# A nanobody against a bacterial anti-sigma-factor antagonist

This site on a bacterial anti-sigma-factor antagonist poses a problem of mixed chemistry. A helix bearing aliphatic, aromatic and amide side chains lies between a loop with exposed backbone and a patch of two arginines and a histidine. Covering such a surface displaces water, which is favorable over carbon but costly for polar groups left without partners.

Target sequence: MAQSEITRQARQVIVKPGTDLVASMADGFREELQQVIRESPESVTIDLTGVEMVDSVGIGVMIAVYNSLAKVEGMLKVINANKNILNLFRTMRLDRHFTVEGTA

Starting nanobody (VHH): EVKLVESGGGLVQPGGSLRLSCAASGFSFSHAPMAWYRQTPGKQRDLVADIGTGGSPEYGDSVKGRFTISRDNTKNTVYLQMNSLKPEDTAVYYCTALALIPESGRPVPLSWGQGTQVTVSS

Here is the predicted structure of the unmutated complex.
């Protein structure tokens, strides 16, 4: 069961998982984001503050979110990725498809 | 249905310039990176340049400094400005969108159009 902190302002939604995005969290996190996407948001920002690791299952959920958002013309943004996570996203060239930013 | 229509090719002399256009439809253009490839007979299509959804370009080494990729999301169009053309730039040029394979996250070309012939010869 996912326990992300979700903040809504108009049609912009910020989702903060607060824990690592790994296989054990995947089903709950995916379901939580599917509910958000049903609102046809203009943007969804996944705030990775407090997230130390994202495994291949977590990456798969983010790709699924990106594809689902594209269907409703919504934009995905990922912020506060630590150095390892940022490098992983860039190696996979996910930053060519959606915005990925590191910590300030 | 994904549709990609390349145009702007032709015959030019070495040192000349051409501007290629690609009209795209059938997918969410603003959510896809776009790319130009080129192919000579008997060889695989080679990546020439790509441009991310945020407009950040990347180029193959052989065209850096001579080619400029750009996109106009309001017209669902991607462009390739080709300057200082050389005979080795002779090829059929194709545009495409890059899709993410869900299982691997690997980017792959979405579809191919007919392409546009560029011939650089004196």
């Amino acid at each position: 069961m996912a326990q992300s902190e979700i903040t809504r302002q108009a049609r912009q939604v910020i989702v903060k998982p607060g824990t690592d995005l790994v296989a054990s969290m995947a089903d709950g996190f995916r379901e939580e984001l599917q509910q958000v996407i049903r609102e046809s948001p203009e943007s969804v920002t996944i705030d990775l503050t407090g997230v130390e690791m994202v495994d291949s299952v977590g990456i798969g959920v983010m790709i699924a979110v990106y594809n689902s958002l594209a269907k409703v013309e919504g934009m995905l943004k990922v912020i506060n990725a630590n150095k390892n996570i940022l490098n992983l996203f860039r190696t996979m060239r996910l930053d060519r498809h959606f915005t990925v930013e590191g910590t300030a | 249905e994904v549709k990609l229509v390349e145009s702007g090719g032709g015959l030019v002399q070495p040192g000349g310039s051409l501007r290629l256009s690609c009209a795209a439809s059938g997918f969410s253009f603003s959510h896809a990176p776009m790319a130009w490839y080129r192919q000579t007979p008997g060889k695989q299509r080679d990546l020439v340049a790509d441009i991310g959804t945020g407009g950040s370009p990347e180029y193959g080494d052989s065209v850096k400094g001579r080619f400029t990729i750009s996109r106009d999301n309001t017209k669902n169009t991607v462009y390739l400005q080709m300057n200082s053309l050389k005979p080795e730039d002779t090829a059929v040029y194709y545009c495409t969108a890059l899709a993410l394979i869900p299982e691997s996250g690997r980017p792959v070309p979405l579809s191919w159009g007919q392409g546009t012939q560029v011939t650089v010869s004196s």

Numbering is sequential along each chain and follows no antibody scheme. All structures are computed, and each outcome comes from comparing predicted interfaces, with nothing measured.

The starting design is the first running best. Its CDR1 loop meets the target around A70 and E73, CDR2 faces target R93 and R96, and CDR3 lies against target I63, Y66, L94 and H97.

## The arginine patch and the neighboring hydrophobic surface

The binder carrying P57T is predicted to underperform the running best by a wide margin. Binder P57, in CDR2, only grazes target R96, yet the threonine mutant cannot be placed reliably on the target. So slight a contact does not explain the loss, though proline's rigid backbone may help orient its neighbors.

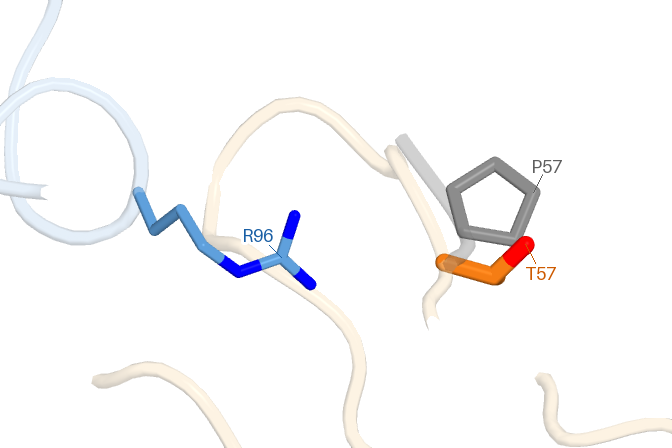
P57T near target R96, with the old side chain gray, the new one orange and the target's residues blue. Each close-up shows one of several predicted models, with close polar atoms joined by dashes; a bond that most other predictions lack is treated as absent in the text.

By the model's reckoning, G52Q/L100V is a far weaker binder than the running best. Binder G52, in CDR2, lies at the edge of target R96, while binder L100 rests on target I63, Y66, L94 and H97. The mutant has no dependable bound arrangement. Glutamine may crowd the interface or valine may fall short, and the pair does not separate these possibilities.

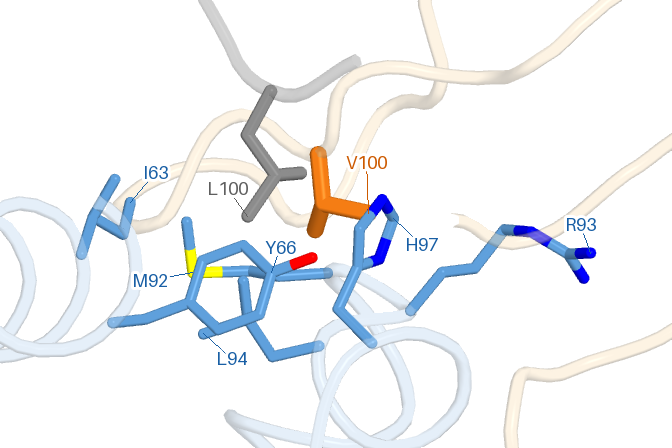
L100V overlaid on the earlier design's pose, among target I63, Y66, L94 and H97.

The P33R mutant is expected to bind far less avidly than the running best. Binder P33, in CDR1, sits against target R96 and H97, and with arginine there the docking becomes uncertain. A long cationic side chain plausibly meets both crowding and repulsion beside the target's arginines.

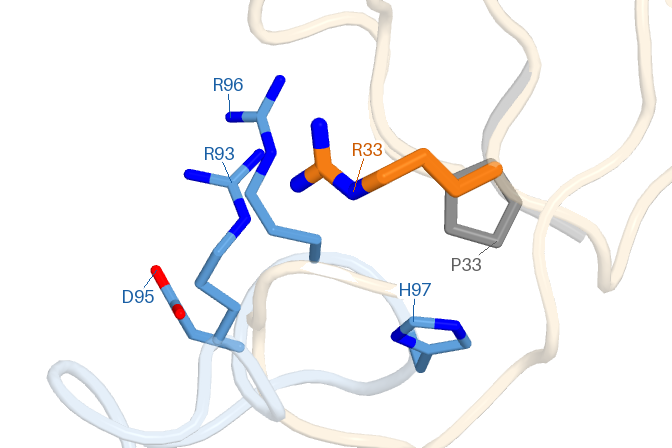
P33R overlaid on the earlier design's pose, with target R93, D95, R96 and H97.

Once P33A is made, the binder is expected to grip about as tightly as the running best. Alanine keeps the contact with target H97 and gives up R96. Elsewhere, binder H31 loses some packing, while the backbone of binder L100 gains a hydrogen bond to target N67. A small, neutral side chain seems sufficient at position 33, but the replacement is not kept.

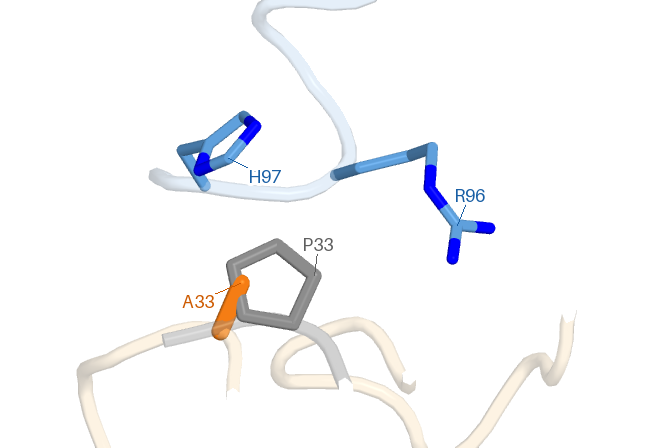
P33A beside target R96 and H97.

The binder carrying D50Y is predicted to fall far short of the running best. Binder D50, in CDR2, forms salt bridges with target R93 and R96, whereas tyrosine yields no trustworthy complex. Losing the charge and adding a bulky ring could both contribute.

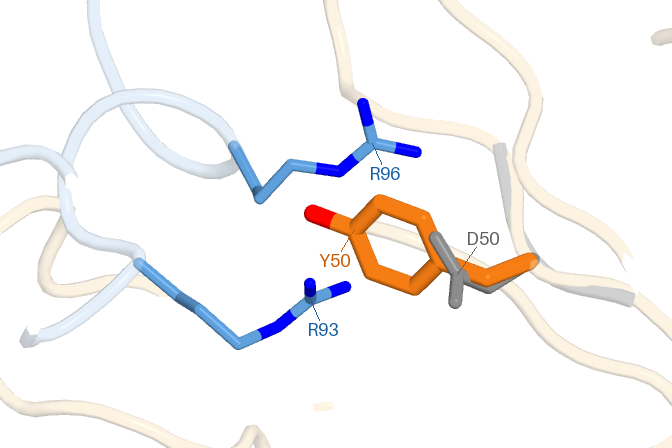
D50Y overlaid on the earlier design's pose, facing target R93 and R96.

As computed, L100V/P107G is a much weaker binder than the running best. Within CDR3, it shortens the leucine that covers the target's hydrophobic surface and removes a proline that skims target H97. No convincing placement results. Valine is shared with the earlier double mutant, which casts suspicion on it, although glycine could also loosen the loop.

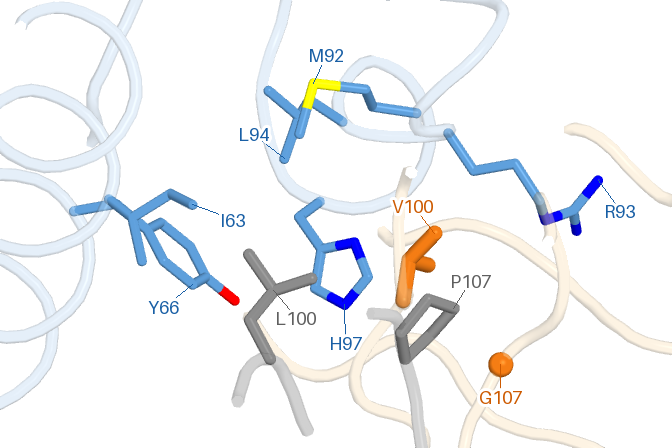
L100V/P107G overlaid on the earlier design's pose, with target I63, Y66, L94 and H97.

The D50Q mutant is predicted to bind much less avidly than the running best. Glutamine can form hydrogen bonds but cannot reproduce the salt bridges to target R93 and R96, and the binding mode is unresolved. Since an amide fares badly just as an aromatic ring does, the negative charge probably matters.

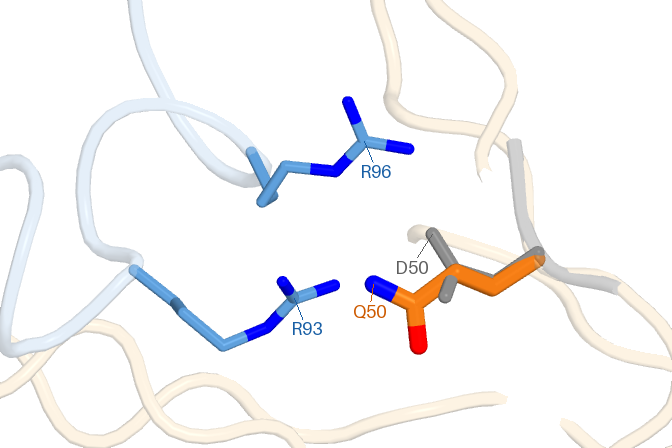
D50Q overlaid on the earlier design's pose, facing target R93 and R96.

With L100T made, the modelled grip is far looser than that of the running best. Leucine's fit against target I63, Y66, L94 and H97 gives way to an uncertain complex. This single replacement isolates the position. Threonine, like valine, is short and branches near the backbone, and it adds a hydroxyl, so the surface appears to need leucine's nonpolar reach.

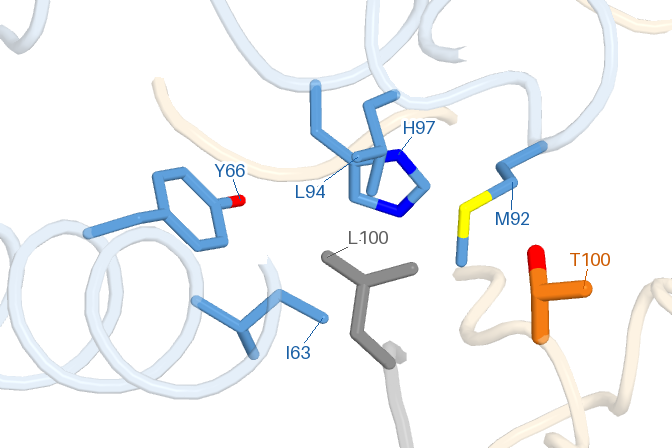
L100T overlaid on the earlier design's pose, among target I63, Y66, L94 and H97.

## CDR1 at the helix end and CDR2 beside target R96

The binder carrying H31N/T53I is predicted to roughly match the running best. Binder H31 hydrogen-bonds to target Y66 and G74 and lies against A70, E73, G74 and M75, whereas N31 retains only the M75 contact. Binder I53 keeps the backbone-to-backbone bond with target R96, trading threonine's hydrogen bond to the H97 backbone for wider packing across R96, H97 and F98. Binder S28 and S56 also lose side-chain hydrogen bonds. Gains and losses may cancel, and the pair is not adopted.

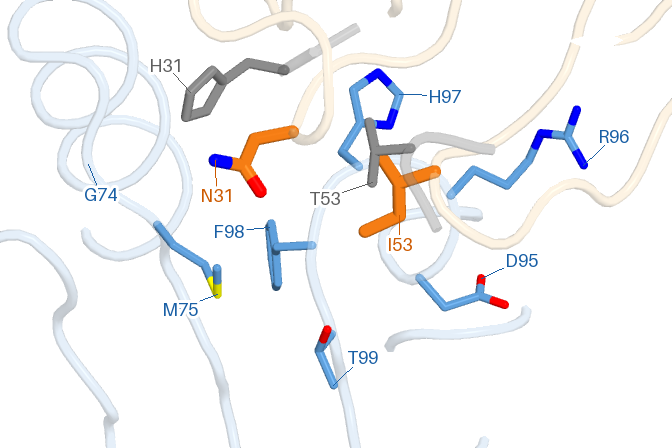
H31N/T53I with target G74, M75, R96, H97 and F98.

By the model's reckoning, G52W binds far more weakly than the running best. Glycine scarcely meets target R96, and tryptophan leaves no credible docking. Both larger residues tried here appear in poor mutants, suggesting either little room or a backbone shape that needs glycine.

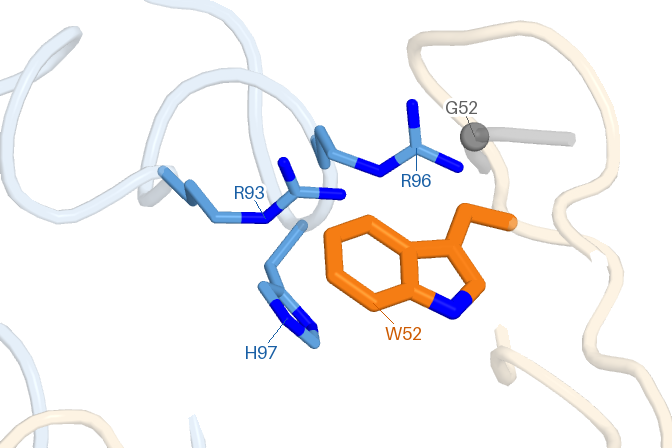
G52W near target R93, R96 and H97.

The S28A mutant is predicted to bind about as well as the running best. Binder S28, in CDR1, hydrogen-bonds to target E73, while alanine merely brushes target A70. That bond seems to add little in this design, perhaps because water serves equally well as a partner. Serine stays.

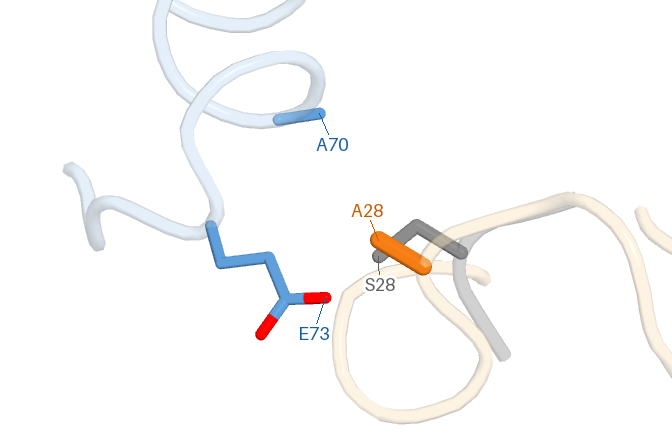
S28A near target A70 and E73.

Once H31N is made alone, the binder is expected to grip more tightly than the running best. Asparagine preserves histidine's hydrogen bonds, from its own backbone to target Y66 and from its side chain to the target G74 backbone, while its packing narrows to A70. Binder P33, T53 and S56 also lose contacts, so the contacts do not readily explain the gain. The smaller amide may simply fit with less strain. H31N becomes the running best.

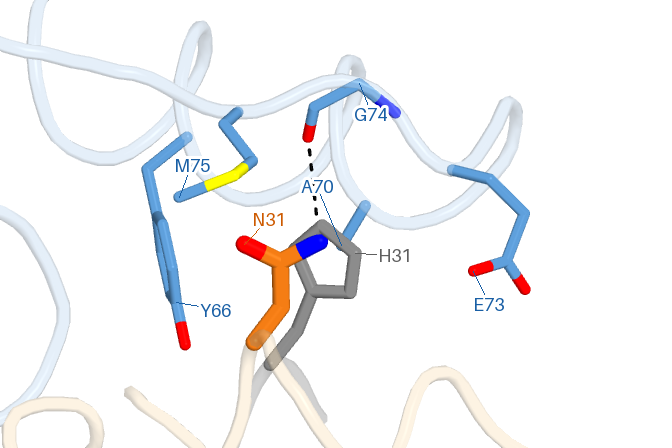
H31N among target Y66, A70, E73, G74 and M75.

The binder that adds A32I/T53I is predicted to outperform the running best. Binder A32 hardly reaches target Y66, but I32 settles against it. Binder I53 again spreads over target R96, H97 and F98 and keeps its backbone bond to R96. Binder S28 gains hydrogen bonds to the target backbone at A70 and G74, while binder N31 loses its bonds to Y66 and G74, and binder D50 loses its salt bridge to target R93. Extra nonpolar burial plausibly outweighs these losses, though neither isoleucine can be credited alone. Both are carried forward.

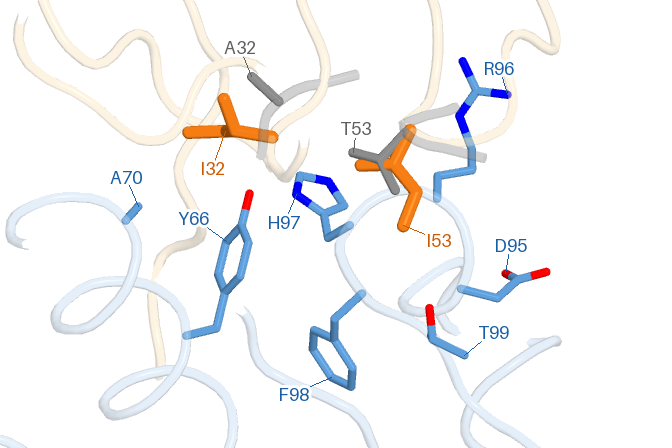
A32I/T53I with target Y66, A70, R96, H97 and F98.

## The CDR1 rim and CDR3 along the helix

As computed, G26E is a far weaker binder than the running best, now H31N/A32I/T53I. Binder G26 sits at the rim, in marginal contact with target K71 and E73, and the glutamate mutant cannot be positioned with confidence. Repulsion from E73 is possible, as is the loss of a backbone conformation that favors glycine.

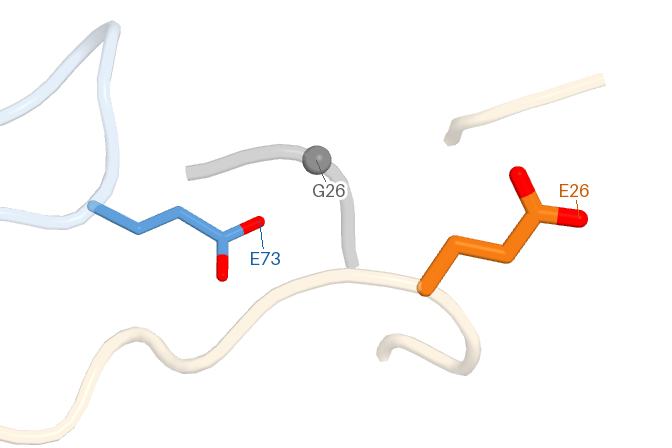
G26E overlaid on the earlier design's pose, near target E73.

The A99T mutant is predicted to bind more avidly than the running best. Binder A99, in CDR3, makes only glancing contact with target Y66, N67 and H97, whereas threonine rests against N67. Its modest extra bulk probably fills a gap, and its polarity suits a neighboring amide. A99T joins the running best.

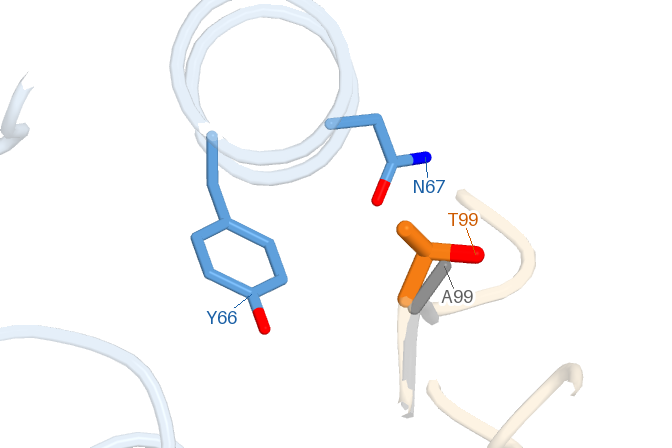
A99T beside target Y66 and N67.

With G26Q made, the predicted grip is far looser than that of the running best. Glutamine only grazes target E73, while nearby binder S28 loses its packing on target A70 and its hydrogen bonds to the A70 and G74 backbone. Since a neutral side chain also does badly, charge alone cannot account for position 26. More likely, replacing glycine distorts CDR1. The replacement is dropped.

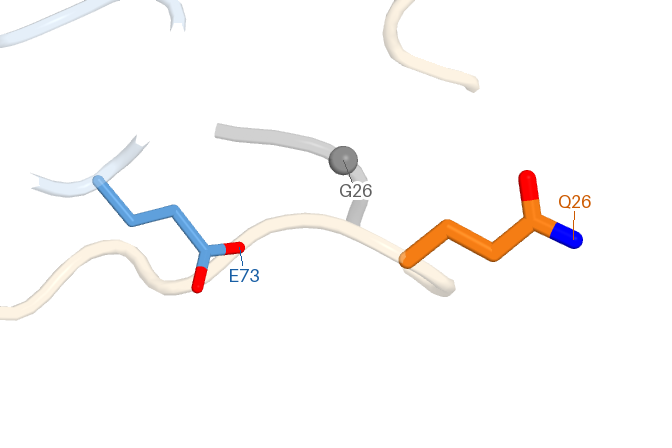
G26Q near target E73.

## The whole interface

The overall best design is H31N/A32I/T53I/A99T. It is predicted to bind far better than the start, and its interface is modelled with confidence.

Final sequence: EVKLVESGGGLVQPGGSLRLSCAASGFSFSNIPMAWYRQTPGKQRDLVADIGIGGSPEYGDSVKGRFTISRDNTKNTVYLQMNSLKPEDTAVYYCTALTLIPESGRPVPLSWGQGTQVTVSS

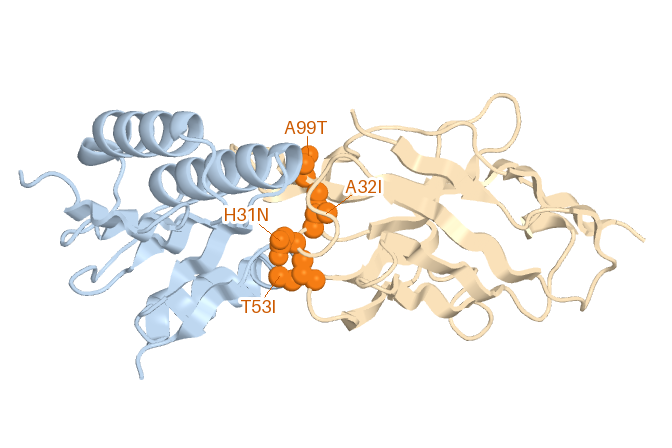
The final complex, with the target pale blue, the binder pale orange and the side chains that differ from the start as orange spheres.

The predictions favor acidic side chains opposite the target's arginines: in the final complex, binder D50 pairs with R96, and binder E58, never varied, pairs with R93 and R96. Beside them, they favor nonpolar reach, with binder L100 on target I63, Y66 and H97. The isoleucines are favored as a pair, binder I53 covering target R96, H97 and F98 and binder I32 now resting on target A70.

Compact polar residues suit binder position 31, where asparagine ends up against target M75, and binder position 99, where threonine meets target N67. Binder position 33 accepts proline or alanine against target H97.

The predictions argue against neutralizing binder D50, shortening L100 or placing arginine at position 33. They also favor keeping binder G26, G52 and P57, which make little contact themselves but may shape the loops that carry the interface.